Interviewer: The starting design is an antibody Fv against a DUF465 domain-containing protein from an unclassified Methylobacterium.

Target: MTPAGGDGDADFLALHERREDLERDLAFAQQRRQFGTDPGEVEKAGQDERALLAELDAVMTLIRGAEYQRMPGARRW

Starting Fv: VH: EVQLVESGGGLVQPGGSLRLSCAASGFFFIVSSIHWVRQAPGKGLEWVAGINPLVGNTYYADSVKGRFTISADTSKNTAYLQMNSLRAEDTAVYYCARMQFPRQGADDYWGQGTLVTVSS VL: DIQMTQSPSSLSASVGDRVTITCRASQFSSFMQVAWYQQKPGKAPKLLIYGVSNLQSGVPSRFSGSGSGTDFTLTISSLQPEDFATYYCQQYYSYPWTFGQGTKVEIK

How does it sit?

Designer: Across a helical surface. Every structure and outcome here is a computer prediction, not a measurement. Numbering runs sequentially along each chain; H: and L: mark the heavy and light chains, and unprefixed residues are the target's.

H:F28 lies against D11, A14 and L15, H:V31 against R18, and H:R103 against D21. H:L54 covers A58, V59 and L62. The light chain gathers around F28, R32, E41 and K44.

Interviewer: What happens with H:V31Y in CDR-H1 and L:F28Y in CDR-L1?

Designer: Predicted affinity is far lower, and the variant has no reliable pose. The valine rested on R18, while L:F28 only grazed E41. Crowding near R18 is plausible, but the swaps aren't separated.

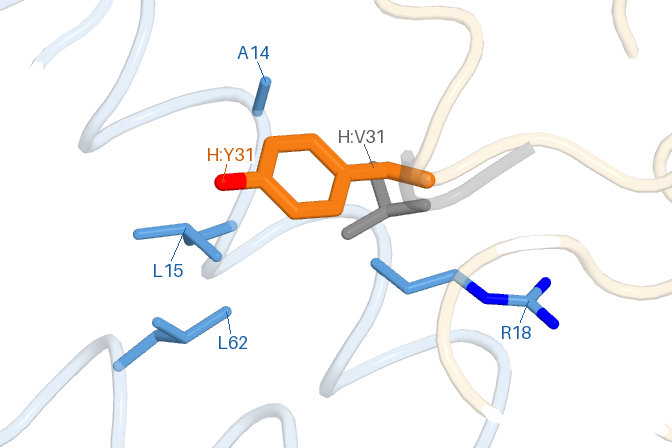
H:V31Y near A14, L15, R18 and L62, with the old side chain gray, the new one orange and target residues blue. Here and below, any dashes link polar atoms that lie close in one sampled model; a bond that most other predictions lack is treated as absent in the text.

Interviewer: And H:V31F with H:Y59L?

Designer: The modelled interaction gets weaker. Again no dependable pose emerges. H:Y59 had no consistent contact, so suspicion falls on the ring replacing valine.

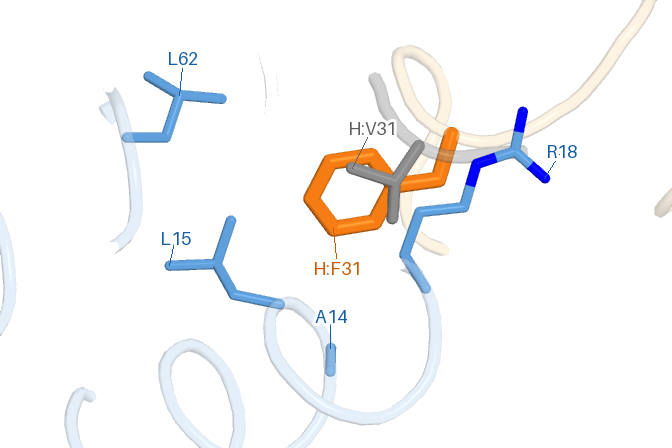
H:V31F with A14, L15, R18 and L62.

Interviewer: What about H:F28L, in CDR-H1?

Designer: It is predicted to stabilize the complex, and this variant becomes the parent. Leucine keeps the contacts with D11, A14 and L15, perhaps fitting that patch more easily than a rigid ring. Elsewhere, H:R103 gains a salt bridge to D21.

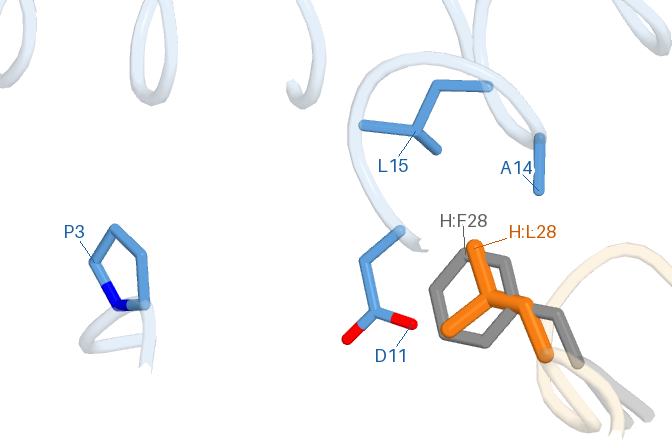
H:F28L with P3, D11, A14 and L15.

Interviewer: L:S94T, in CDR-L3?

Designer: Predicted affinity is essentially unchanged, so the parent stays. Both residues lean on K44, and the extra methyl seems to add nothing.

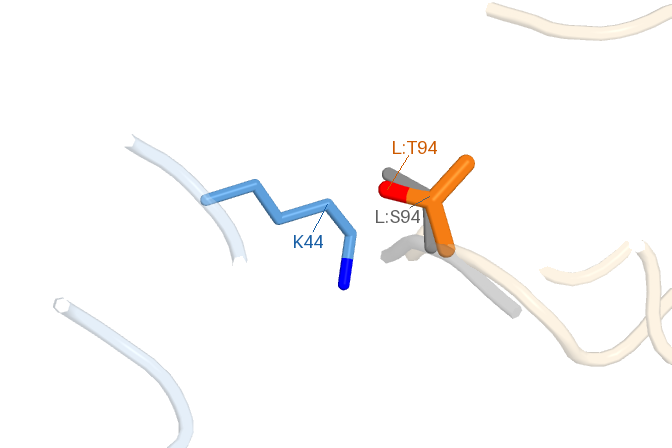
L:S94T beside K44.

Interviewer: Suppose H:F101N comes with L:Y93F.

Designer: That pair is predicted to destabilize the complex. L:Y93 hydrogen-bonded to R32, E41 and, through backbone, K44; phenylalanine holds no stable contact. H:N101 picks up D21, but the H:R103 salt bridge and the L:S29 bond to E41 go. The missing hydroxyl may matter, though it isn't isolated.

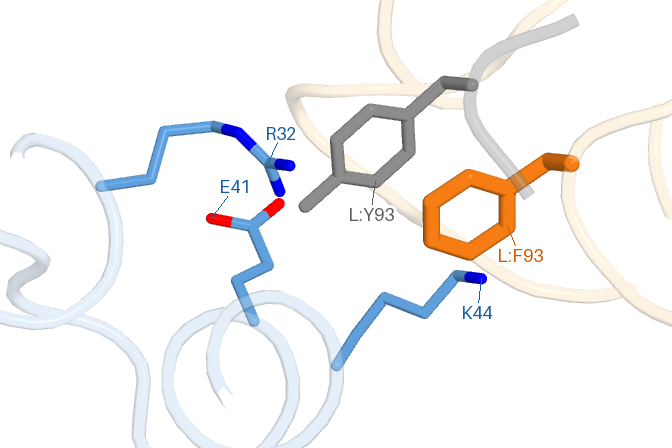
L:Y93F with R32, E41 and K44.

Interviewer: What does H:R103N do in CDR-H3?

Designer: The modelled interaction holds about level, and the parent stays. Asparagine gives up D21 and rests on R24, while L:S94 loses K44. The salt bridge appears dispensable.

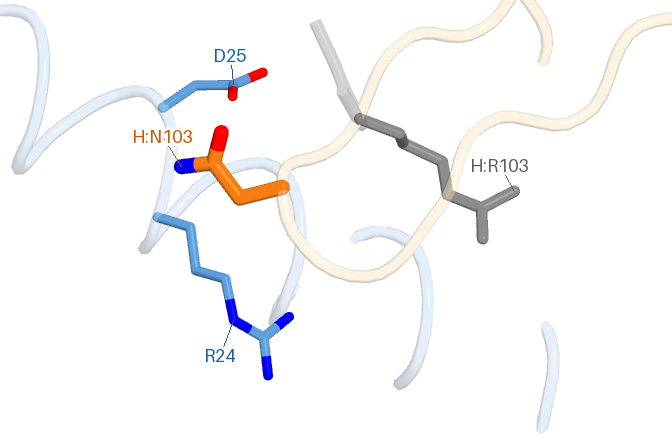
H:R103N with R24 and D25, the old binder overlaid on the new pose.

Interviewer: How about H:L28E plus H:V31W?

Designer: Predicted affinity is much lower. No trustworthy pose remains. Glutamate would put negative charge near D11, and tryptophan adds bulk where valine had packing and a backbone hydrogen bond with R18. Either could be responsible.

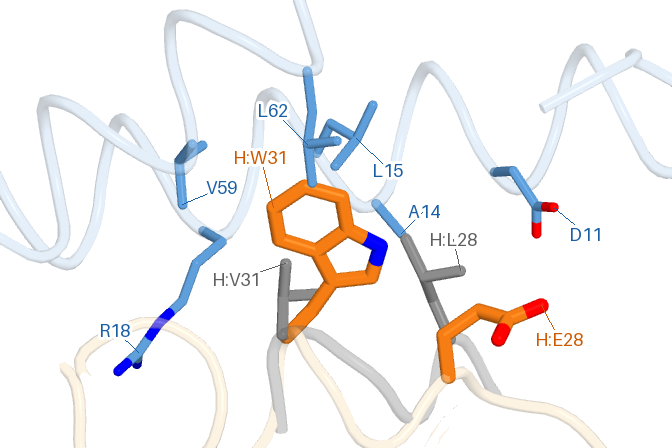
H:V31W and H:L28E overlaid on the parent's pose, with D11, A14, L15, R18, V59 and L62.

Interviewer: H:L54W in CDR-H2, together with H:R103H?

Designer: Predicted affinity hardly moves, so neither is kept. Tryptophan retains V59 but trades A58 and L62 for R18 and E55. Histidine touches D21 without the salt bridge. New contacts, including H:I30 on L62 and an H:Q100 hydrogen bond to R18, may offset the losses.

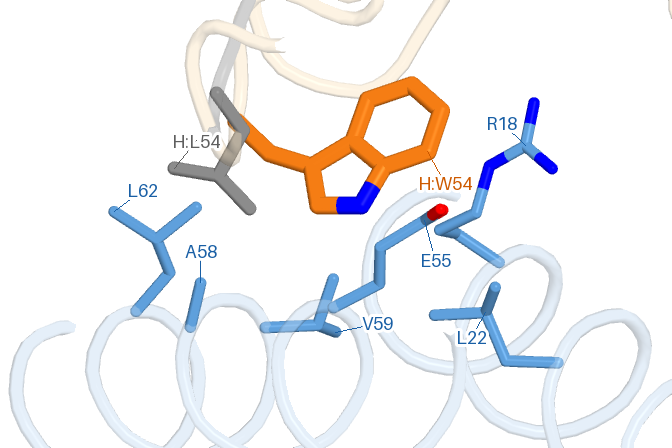
H:L54W with R18, L22, E55, A58, V59 and L62.

Interviewer: And H:V31W alone?

Designer: It is predicted to destabilize the complex severely. This swap suffices to leave the pose unresolved. Every aromatic tried here accompanies that result, suggesting little room beside R18.

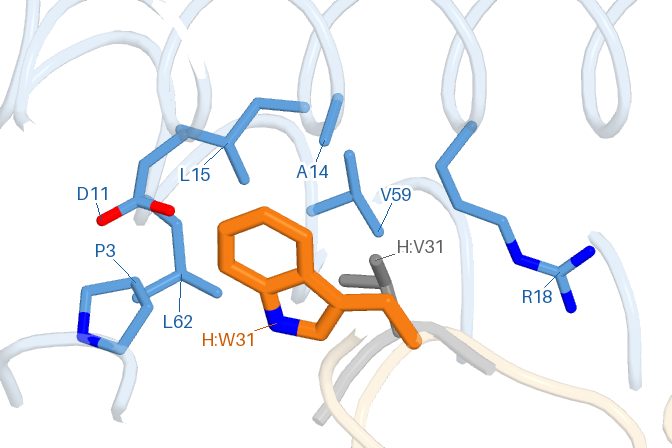
H:V31W with P3, D11, A14, L15, R18, V59 and L62.

Interviewer: What of H:L54R with L:S29K?

Designer: The modelled interaction gets far weaker, with no convincing pose. Arginine brings charge to the nonpolar A58, V59 and L62 patch, and long lysine replaces a serine hydrogen-bonded to E41. Either might disrupt the fit.

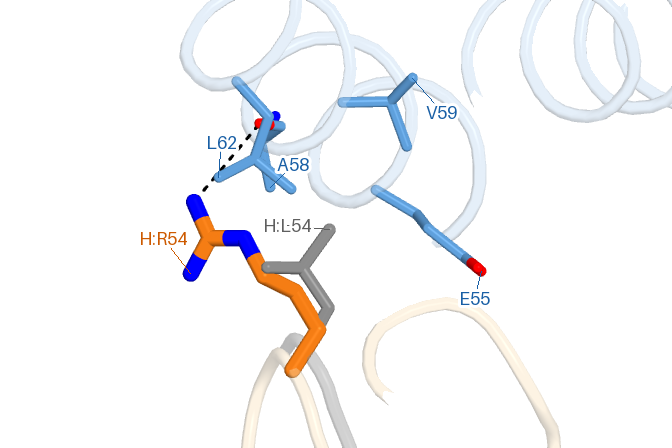
H:L54R with E55, A58, V59 and L62.

Interviewer: Take H:Q104H and H:G105S, both in CDR-H3.

Designer: Predicted affinity is higher, making this the parent. Neither old residue had a lasting contact; now histidine lies against R24 and serine brushes D21. H:R103 exchanges its D21 salt bridge for a backbone hydrogen bond with D25. H:I30 reaches L62 and H:N52 bonds to E55, though L:Q33 leaves F28. The loop may seat better, but the swaps share the credit.

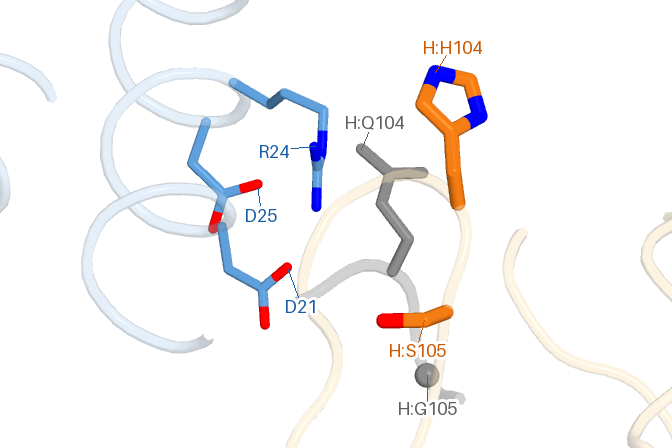
H:Q104H and H:G105S with D21, R24 and D25.

Interviewer: What about H:P102S with L:F31L?

Designer: Together they weaken the modelled interaction. The pose shifts. Proline sat on D21, whereas serine only skims R24. Leucine keeps F28 but trades R32 and E41 for Q31, and H:R103 loses D25 and F28. Removing proline might loosen the loop, but neither swap is isolated.

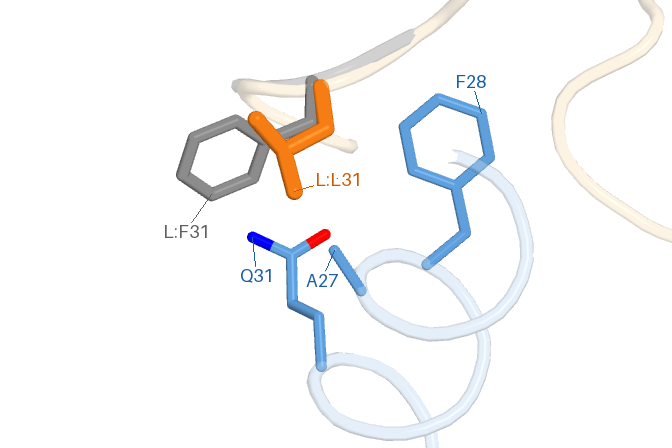
L:F31L with A27, F28 and Q31, the old binder overlaid on the new pose.

Interviewer: And H:P102N by itself?

Designer: Predicted affinity is about the same, so proline stays, though it isn't essential. Asparagine keeps the D21 contact and hydrogen-bonds to R18 and D21. Those bonds may merely repay the cost of shedding water or losing rigidity.

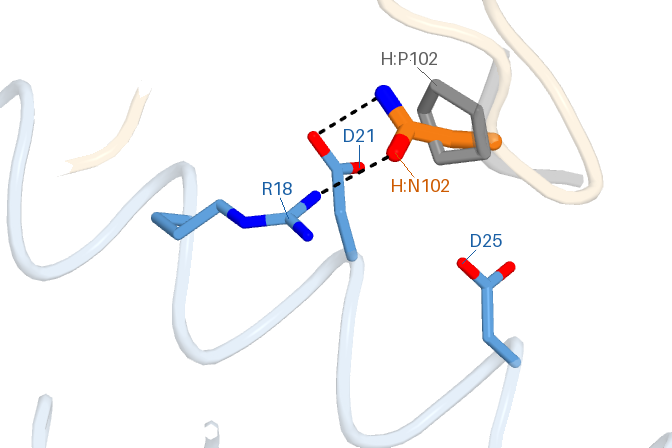
H:P102N with R18, D21 and D25.

Interviewer: H:L54Y?

Designer: Predicted affinity is sharply lower. Tyrosine keeps A58 and L62 but loses V59. Size alone is an unlikely cause, since tryptophan was tolerated in a paired swap on an earlier parent. That residue kept V59, which may be the contact that matters.

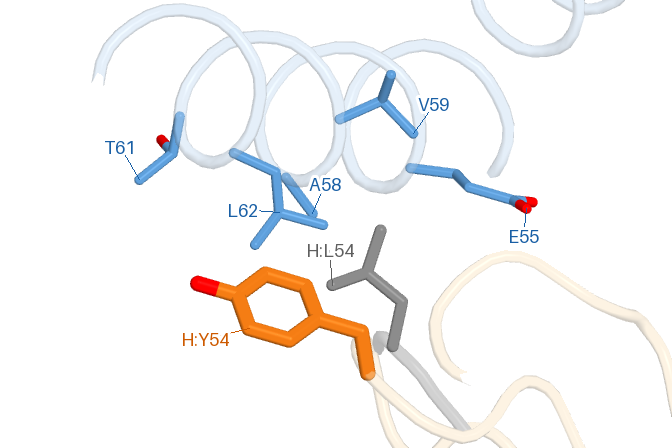
H:L54Y with E55, A58, V59, T61 and L62.

Interviewer: What does L:S94P do?

Designer: It is predicted to destabilize the complex greatly. Proline leaves K44 and only grazes R32; the pose moves, and H:I30 and H:R103 lose contacts. Since threonine was tolerated, proline's backbone constraint may distort CDR-L3.

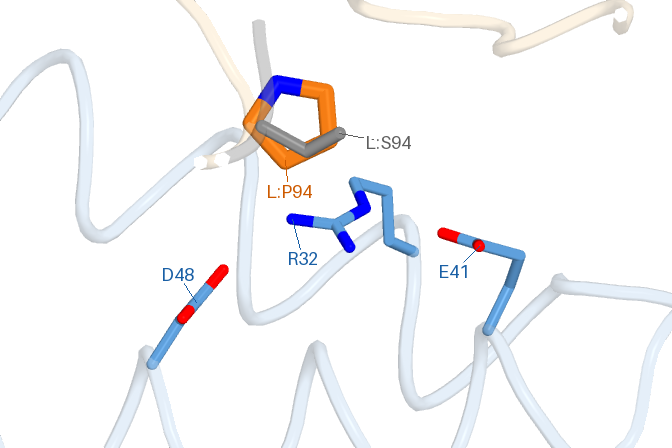
L:S94P with R32, E41 and D48, the old binder overlaid on the new pose.

Interviewer: And L:F31L paired with L:S94D?

Designer: The modelled interaction gets stronger, and this becomes the parent. Here leucine preserves the contacts with F28, R32 and E41. Aspartate stays against K44, a sensible charge match, although no salt bridge appears. L:S30 gains hydrogen bonds to E41 as L:Y93 loses its own. L:F31L also featured in a variant predicted to be weaker, so its partner seems to matter.

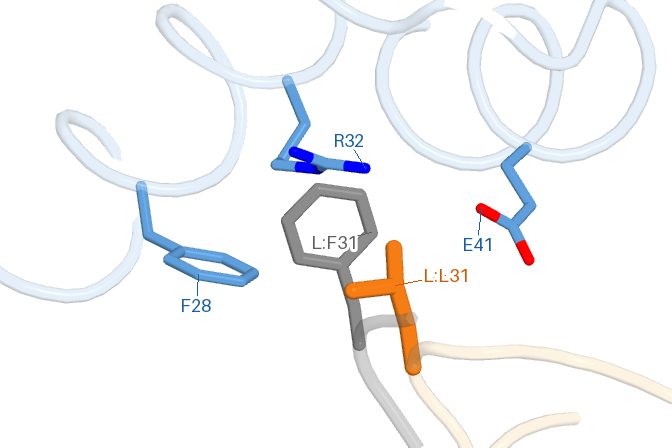
L:F31L with F28, R32 and E41.

Interviewer: How does H:L28P with L:S30T fare?

Designer: Predicted affinity is lower. Proline keeps only A14, losing D11 and L15, and threonine bonds to Q31 instead of E41. The pose shifts, with both ends of the interface disturbed, so neither swap takes sole blame.

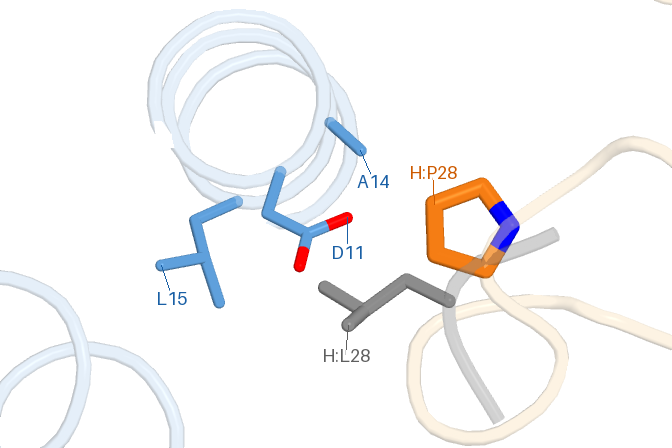
H:L28P with D11, A14 and L15.

Interviewer: Which design comes out best overall?

Designer: The one carrying H:F28L, H:Q104H, H:G105S, L:F31L and L:S94D. Its predicted affinity is far higher than the start's, and its interface is modelled with confidence.

Final Fv: VH: EVQLVESGGGLVQPGGSLRLSCAASGFLFIVSSIHWVRQAPGKGLEWVAGINPLVGNTYYADSVKGRFTISADTSKNTAYLQMNSLRAEDTAVYYCARMQFPRHSADDYWGQGTLVTVSS VL: DIQMTQSPSSLSASVGDRVTITCRASQFSSLMQVAWYQQKPGKAPKLLIYGVSNLQSGVPSRFSGSGSGTDFTLTISSLQPEDFATYYCQQYYDYPWTFGQGTKVEIK

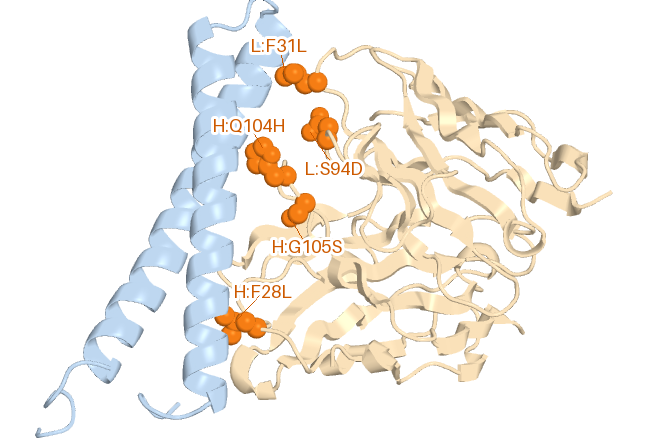
The final complex, target pale blue and binder pale orange, with side chains that differ from the start as orange spheres.

Interviewer: So what does this target want from a binder?

Designer: The predictions favor modest nonpolar side chains on the heavy chain: H:L28 against D11, A14 and L15, H:V31 beside R18, and H:L54 across A58, V59 and L62. In CDR-H3 they favor H:H104 with H:S105 near R24 and D21, without requiring a salt bridge.

On the light chain, they favor L:L31 on F28 paired with L:D94 beside K44, serines at L:29 and L:30 hydrogen-bonding to E41, and L:Y93 against K44.

They argue against aromatics at H:31, tyrosine at H:54 and proline at L:94. Charge or proline at H:28, arginine at H:54 and removing the L:Y93 hydroxyl also look risky, though that evidence comes only from paired swaps.